# Side-chain chemistry at the interface of a minibinder and a Richelia SWIM-type protein

A protein surface that mixes aromatic, polar and charged groups poses a problem of balance. A binder must shield the nonpolar parts from water while offering partners to any polar groups it buries. The target here is a SWIM-type domain-containing protein from an unclassified Richelia, and the sequence used may represent a single domain.

Target: MQVSSALQSQVLSRYVLRDILYTLGRMNWEYKYNVHDLEYEFWTTGVWVKQAGTIISYRAIAQYWKEAAINQTEQLPVDKVRGGWLVSSIQDFTKKYFVYFNQGKGWQCECMKHRCWSNRIPNELPQLYKALNNKIFCHHVAAAYLHRE

Starting binder, 67 residues: QELTPEARAAYEEIEAEAMEKFRMKAMSLYKKNGGSFSPEQKKFLDDLMAEIEEFLEDKLKDLLKNQ

Folding the sequences together gives this model.
């Protein structure tokens, strides 16, 4: 199955790729790899990165997103409401997304990222889905999860 | 379940070594083709990565069991 370009851009940007490569010790800032010049291609088992001469596994991408979601929750207002939580958008704190837990589907959020990832990642990027433990969560879900206790 | 800091460091060393072997093979094939991969080379590298992922998954399970 071919991975759609819309999903690719949501899962990985050049800035995300740069951060992953830096964490893995594969990016040397002194040589000034221009972030806009990074070239990468989604393969079955990971993302090939030309300038790094290596593949970034979907396990590494999943770990990045898990950590990024947690790190982004420190700044997000969360309001407990009937049936779930209202979590502010990181771009505009007056915008709220409803987050809830469903017995059959797990944590759910009405934001575009969660909706897109839930609908597409299991089929288009099955090894990323496995690395996410067959669960999709965005930083709104992470924020609600941390506030549930 | 999360690894202890010591087990995480051990896992990261194991992962780094496996990925370096992958990188060396991928770069050799990439240079051989003048900056590209044939379909056969892509399949070979995908298969190699799948084997590495199984290996790393087994090591992670061992570390979680023994920490």
């Amino acid at each position: 199955m071919q991975v759609s370009s819309a999903l690719q851009s949501q899962v990985l940007s050049r800035y995300v790729l740069r951060d992953i490569l830096y964490t893995l010790g594969r990016m040397n800032w002194e040589y000034k790899y221009n972030v806009h010049d990074l070239e990468y291609e989604f393969w079955t088992t990971g993302v090939w990165v030309k300038q790094a001469g290596t593949i970034i596994s979907y396990r590494a991408i999943a770990q990045y997103w898990k950590e990024a979601a947690i790190n982004q929750t420190e700044q997000l207002p969360v309001d407990k409401v009937r049936g779930g939580w209202l979590v502010s958008s990181i771009q505009d704190f007056t915008k709220k997304y409803f987050v809830y837990f469903n017995q059959g589907k797990g944590w759910q959020c009405e934001c575009m990222k969660h909706r897109c990832w839930s609908n597409r990642i299991p089929n288009e990027l099955p090894q990323l889905y496995k690395a996410l433990n067959n669960k999709i969560f965005c930083h709104h879900v992470a924020a609600a999860y941390l506030h549930r206790e | 379940q999360e690894l202890t800091p010591e087990a995480r460091a051990a896992y990261e060393e194991i992962e780094a070594e496996a990925m370096e072997k992958f990188r060396m093979k991928a770069m050799s094939l990439y240079k051989k083709n003048g900056g590209s991969f044939s379909p056969e080379q892509k399949k070979f590298l995908d298969d190699l990565m799948a084997e590495i992922e199984e290996f790393l998954e087994d090591k992670l399970k061992d570390l979680l069991k023994n920490q």

All structures are generated by a model, and all binding effects are predicted from them rather than measured. Each variant is made from the best design so far, the incumbent, and compared with it. Edits always refer to the binder, and target residues are identified as such. The first incumbent is the starting design, which the model cannot place reliably on the target.

## The two helices and their connecting loop

E53A, in helix 2, leaves the predicted binding about level. It removes a negative charge, but neither design has a dependable position on the target, so no change in contacts can be read. The starting design stays.

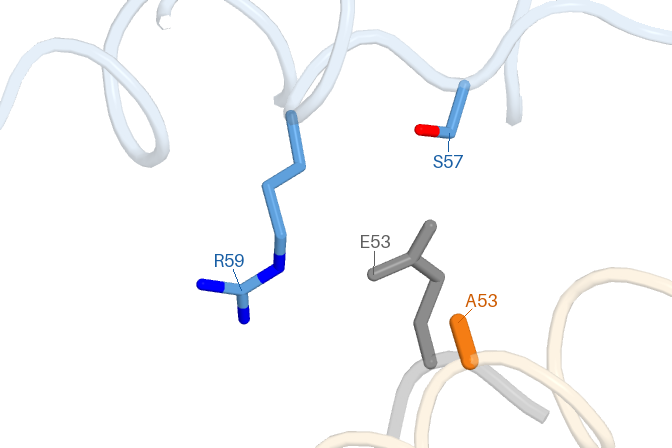
E53A near target S57 and R59, with the old side chain gray, the new one orange and target residues blue. Each close-up shows one of several predicted models, with close polar atoms joined by dashes; only those that persist from model to model count as bonds in the text.

L60F, farther along helix 2, scores about the same as the incumbent. An aromatic ring in place of a branched aliphatic group leaves the binding mode unresolved, and the edit is not kept.

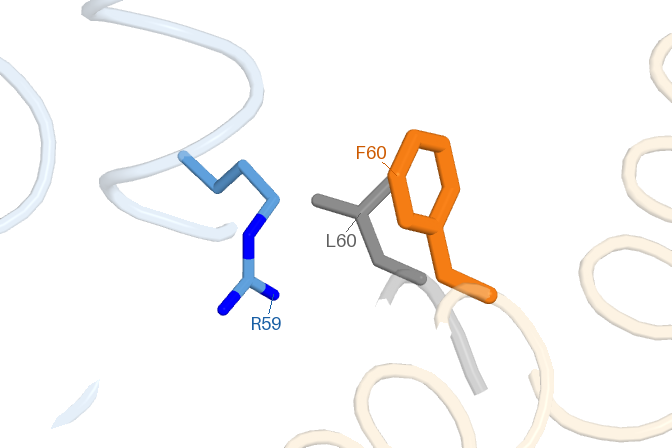
L60F near target R59.

F37Y, in the loop between the helices, underperforms in silico. The added hydroxyl could be costly to bury, although without a settled complex that is conjecture.

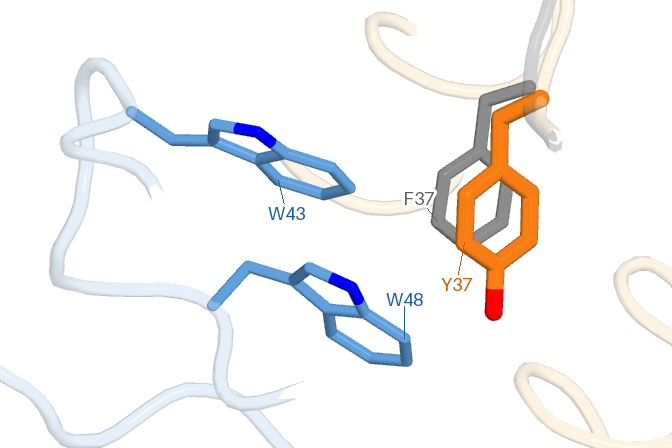
F37Y with target W43 and W48.

With E57D in helix 2, the model sees no real difference. The charge is preserved on a shorter side chain, the placement remains uncertain, and the incumbent is unchanged.

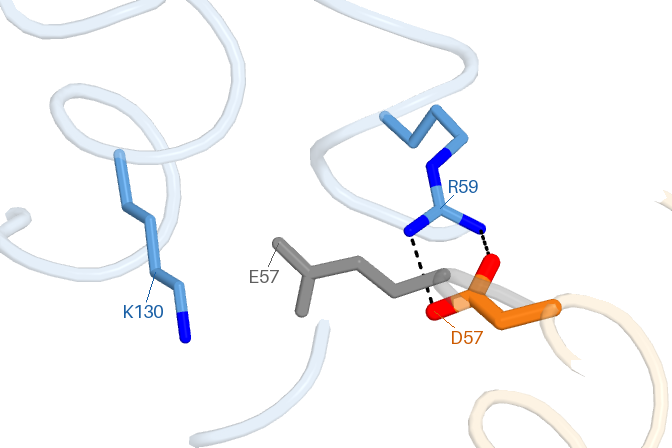
E57D with target R59 and K130.

F22D and M27P, both in helix 1, together score below the incumbent. One exchanges a hydrophobic ring for a charge, and the other puts proline where the helix needs a backbone hydrogen-bond donor. Either could be responsible, and no contacts are available to separate them.

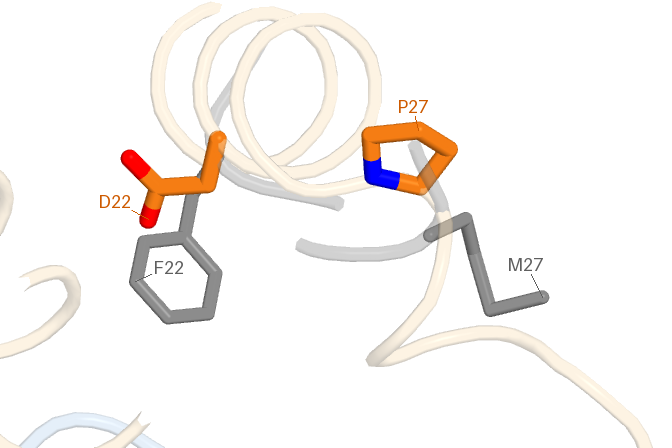
F22D and M27P, with the old binder superposed on the new pose and no target residue near enough to draw.

The variant combining E20G in helix 1 with E53K in helix 2 is less likely to bind, by the model. Glycine tends to loosen helices and lysine reverses the local charge, but the complex is too uncertain to implicate either.

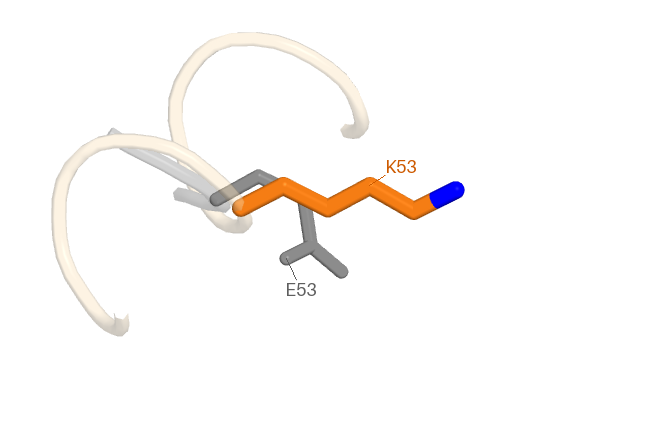
E53K, with the old binder superposed on the new pose and no target residue within drawing range.

## The middle of the binder chain

A26V, in helix 1, is expected to reduce affinity. Valine is bulkier than alanine and less suited to a helix. Crowding is plausible, though there is no trustworthy interface in which to confirm it.

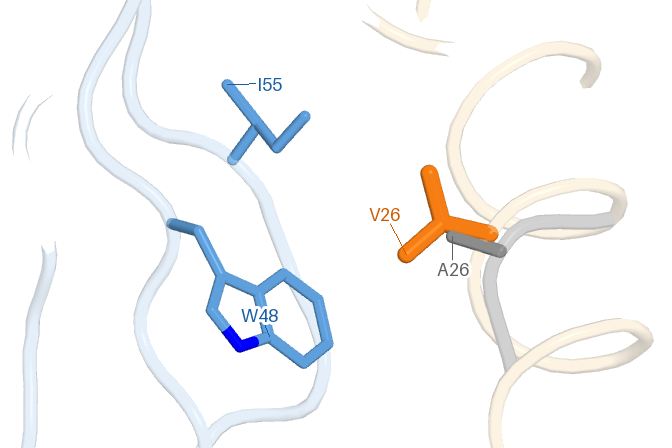
A26V with target W48 and I55.

K42Y, early in helix 2, underperforms in silico. A flexible, positively charged side chain becomes a neutral ring, and the binder still lacks a defined position.

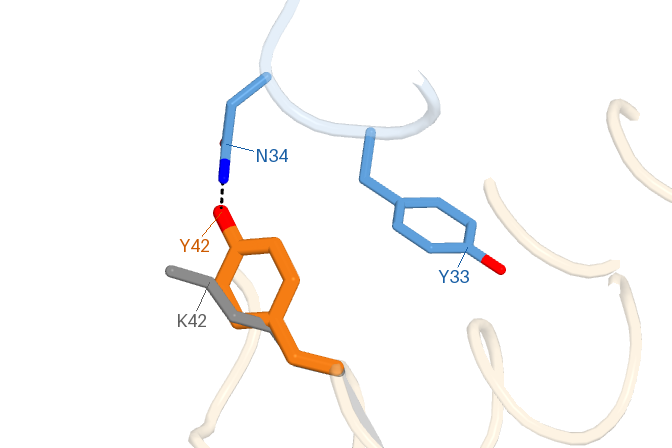
K42Y near target Y33 and N34, with the old binder superposed on the new pose.

M27F, in helix 1, scores below the incumbent. The position stays hydrophobic while becoming more rigid, and the unresolved complex offers no explanation for the loss.

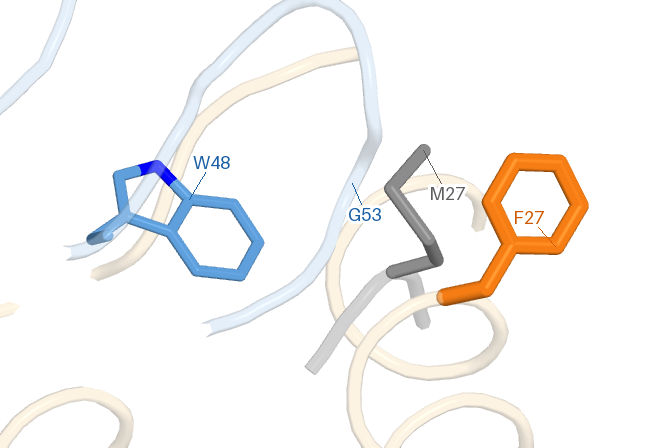
M27F with target W48 and G53.

Pairing R23N in helix 1 with E53P in helix 2 lowers the modelled likelihood of binding. Each removes a charge, and proline may also disrupt its helix. With no reliable contacts, neither can be singled out.

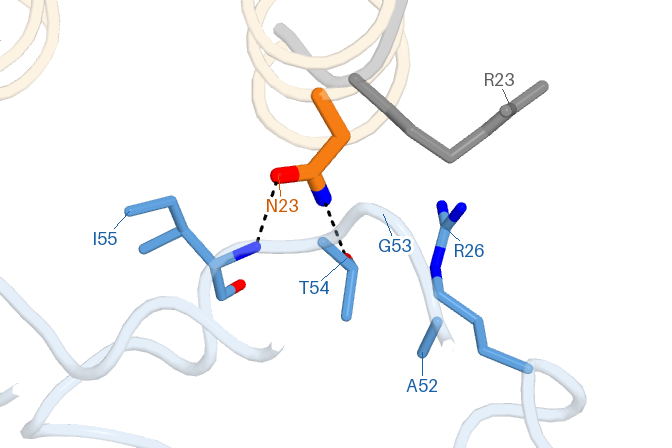
R23N with target R26, A52, G53, T54 and I55.

A50R, in helix 2, neither raises nor lowers the prediction appreciably. The long cationic side chain does not settle the binder onto the target, so the starting design remains the incumbent.

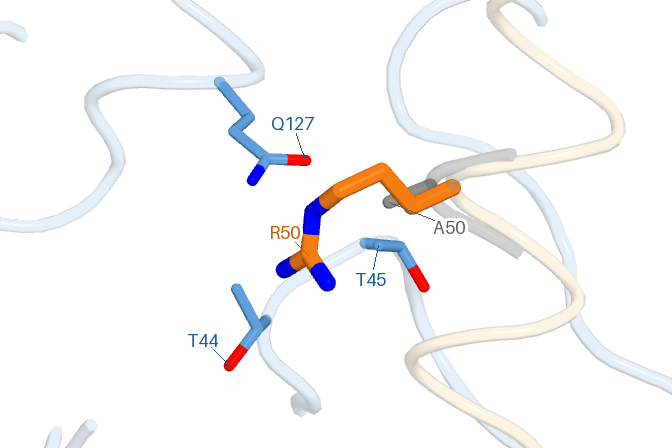
A50R with target T44, T45 and Q127.

With Y30Q in helix 1 and D46E in helix 2, the modelled interface improves, and the variant becomes the incumbent. The binder now has a defined position. Its Q30 only grazes target W48, while its E46 rests against target W43 and hydrogen-bonds to the backbone of target T44. Glutamate's extra methylene may give the reach needed for that target loop. Removing the tyrosine could also matter, however, and neither edit is tested alone.

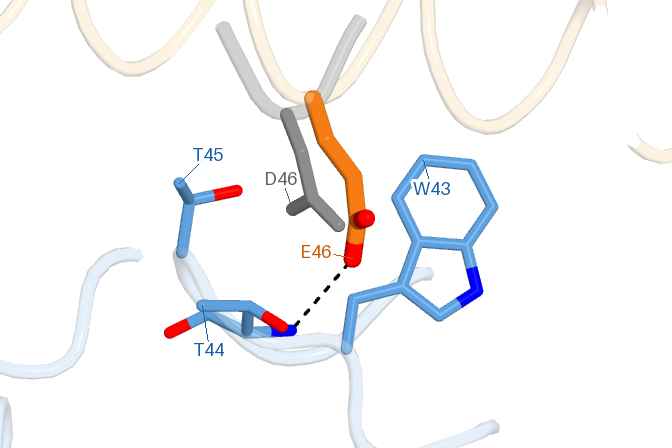
D46E with target W43, T44 and T45.

F22Y, in helix 1, outperforms the new incumbent in silico and is carried forward. The binder's phenylalanine lies against target W48, T54 and I55, whereas tyrosine keeps only I55. Meanwhile, binder E46 gains close contact with target T44 and hydrogen bonds to both the backbone and side chain of target T45. The benefit may therefore be indirect, with a small adjustment at the ring seating the glutamate better.

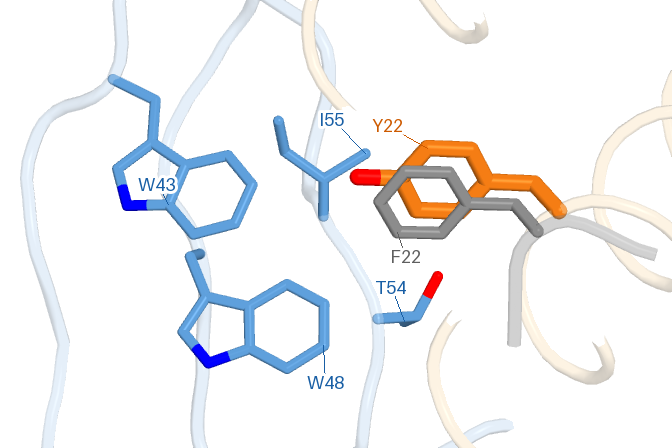
F22Y with target W43, W48, T54 and I55.

## Helix 1 and the region around the loop

R23Y in helix 1, made together with F37M in the loop, scores far below the incumbent. Binder R23 lies against target T54 and R26, despite sharing the latter's charge, and binder F37 contacts target W43 and W48. After the edits, the model can no longer place the binder reliably. Losing an aromatic partner for the tryptophans is a plausible cause, but the tyrosine may contribute too.

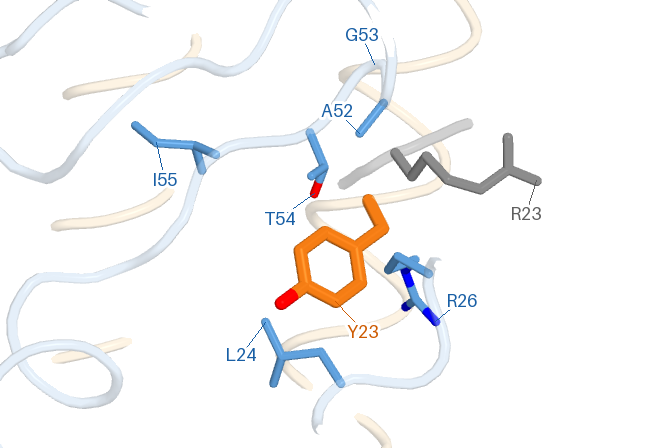
R23Y with target L24, R26, A52, G53, T54 and I55.

E15N, in helix 1, is expected to enhance affinity greatly, and this variant takes over as incumbent. The glutamate has no persistent target contact, whereas asparagine hydrogen-bonds to the backbone of target L24 and G25. Its amide can both donate and accept hydrogen bonds, which may suit this backbone better than a carboxylate does.

The binder also shifts. Its M19 meets target R26, its Y22 reaches target T54, and its R23 contacts target G53 while escaping the positive charge of target R26. In exchange, binder M49 leaves target T45, and binder E53 loses its salt bridge to target R59. The gain probably reflects this whole rearrangement as well as the new hydrogen bonds.

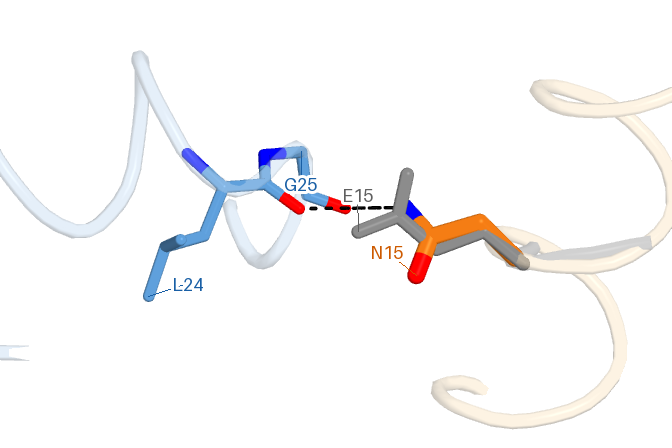
E15N with target L24 and G25, the old binder superposed on the new pose.

With F37R in the loop and K42R in helix 2, the modelled interface deteriorates sharply. In the incumbent, binder F37 lies against target W43 and W48, while binder K42 contacts target W43 and forms a salt bridge with target E41. The variant has no dependable binding mode. Arginine preserves the charge at position 42, making the lost phenyl ring the more obvious suspect, but the effects are not separated.

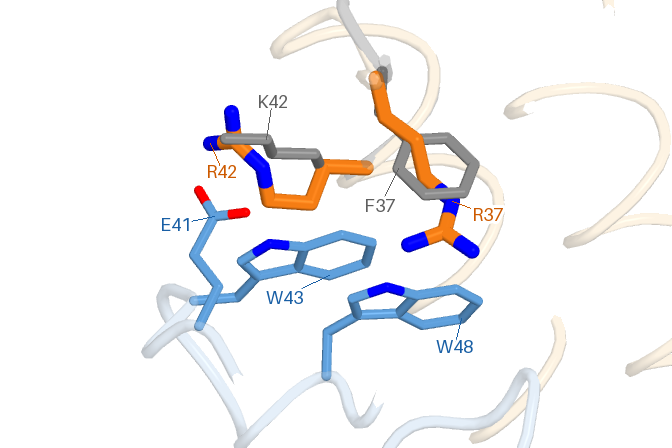
F37R and K42R with target E41, W43 and W48, the variant superposed on the earlier design's pose.

K42I alone, in helix 2, is far less likely to bind, by the model, and the complex again becomes uncertain. Isoleucine is hydrophobic but can neither pair with target E41 nor match lysine's reach along target W43. Together with the earlier result for tyrosine, this suggests that the position benefits from a flexible chain ending in a positive charge.

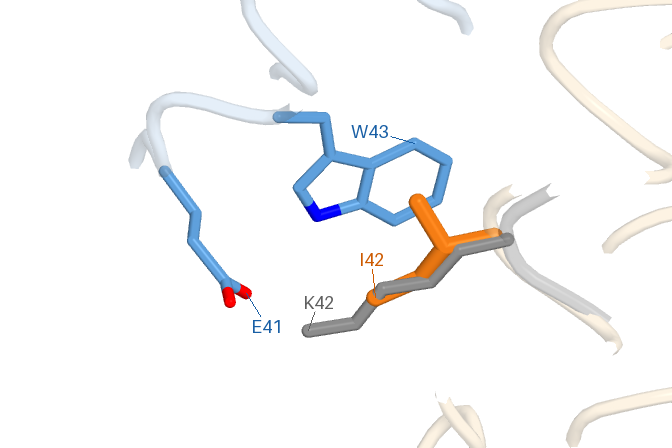
K42I with target E41 and W43, the variant superposed on the earlier design's pose.

A26L, in helix 1, underperforms by a wide margin in silico. Leucine retains alanine's contact with target W48 and adds target G53, but binder Y22 loses target T54. The larger side chain may wedge the helix away from its preferred seat, a reading consistent with the earlier loss from valine.

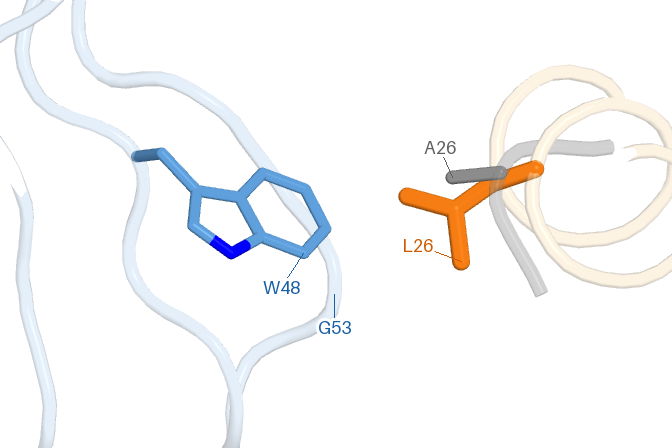
A26L with target W48 and G53.

## The assembled interface

The best design overall carries E15N, F22Y, Y30Q and D46E. It scores far above the starting design, and its interface is predicted with confidence.

Final binder: QELTPEARAAYEEINAEAMEKYRMKAMSLQKKNGGSFSPEQKKFLEDLMAEIEEFLEDKLKDLLKNQ

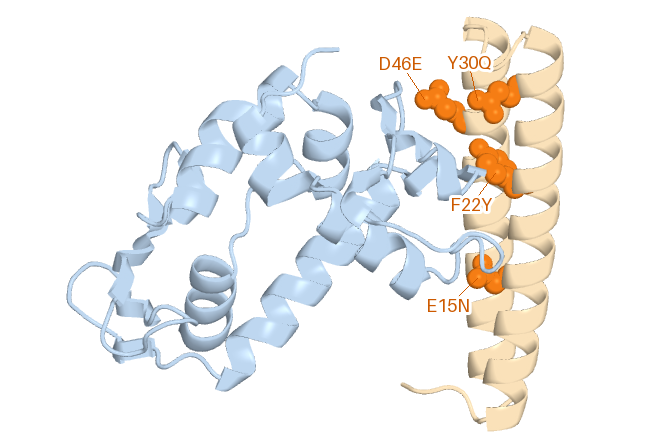
The final complex, with the target pale blue, the binder pale orange and side chains that differ from the start shown as orange spheres.

## What the target wants from a binder

The predictions favor nonpolar cover for the target's tryptophans. Binder F37 spans target W43 and W48, with binder L45 against W43 and binder A26 against W48. Every variant replacing F37 fares worse, although only tyrosine is tried alone. Nearby, binder Y22 is preferred to phenylalanine and covers target T54 and I55. Binder M19 and M49 lie against target R26, and binder R23 meets target N28 and G53.

The model also favors polar side chains that reach the target's loop backbones. Asparagine at binder position 15 engages target L24 and G25. Glutamate at position 46, introduced alongside glutamine at 30, engages target T44 and T45.

Complementary charges complete the predicted interface. Binder K42 pairs with target E41, binder E53 with target R26, and binder E57 with target R59. Binder E53 also hydrogen-bonds to target S57. The importance of these two glutamates is less certain, because they are edited only before the binder has a defined position.

The predictions argue against extra bulk at binder position 26, replacement of the phenyl ring at 37, and neutral hydrophobic residues at 42. Proline in either helix also appears unwise, though it is only tested alongside other edits.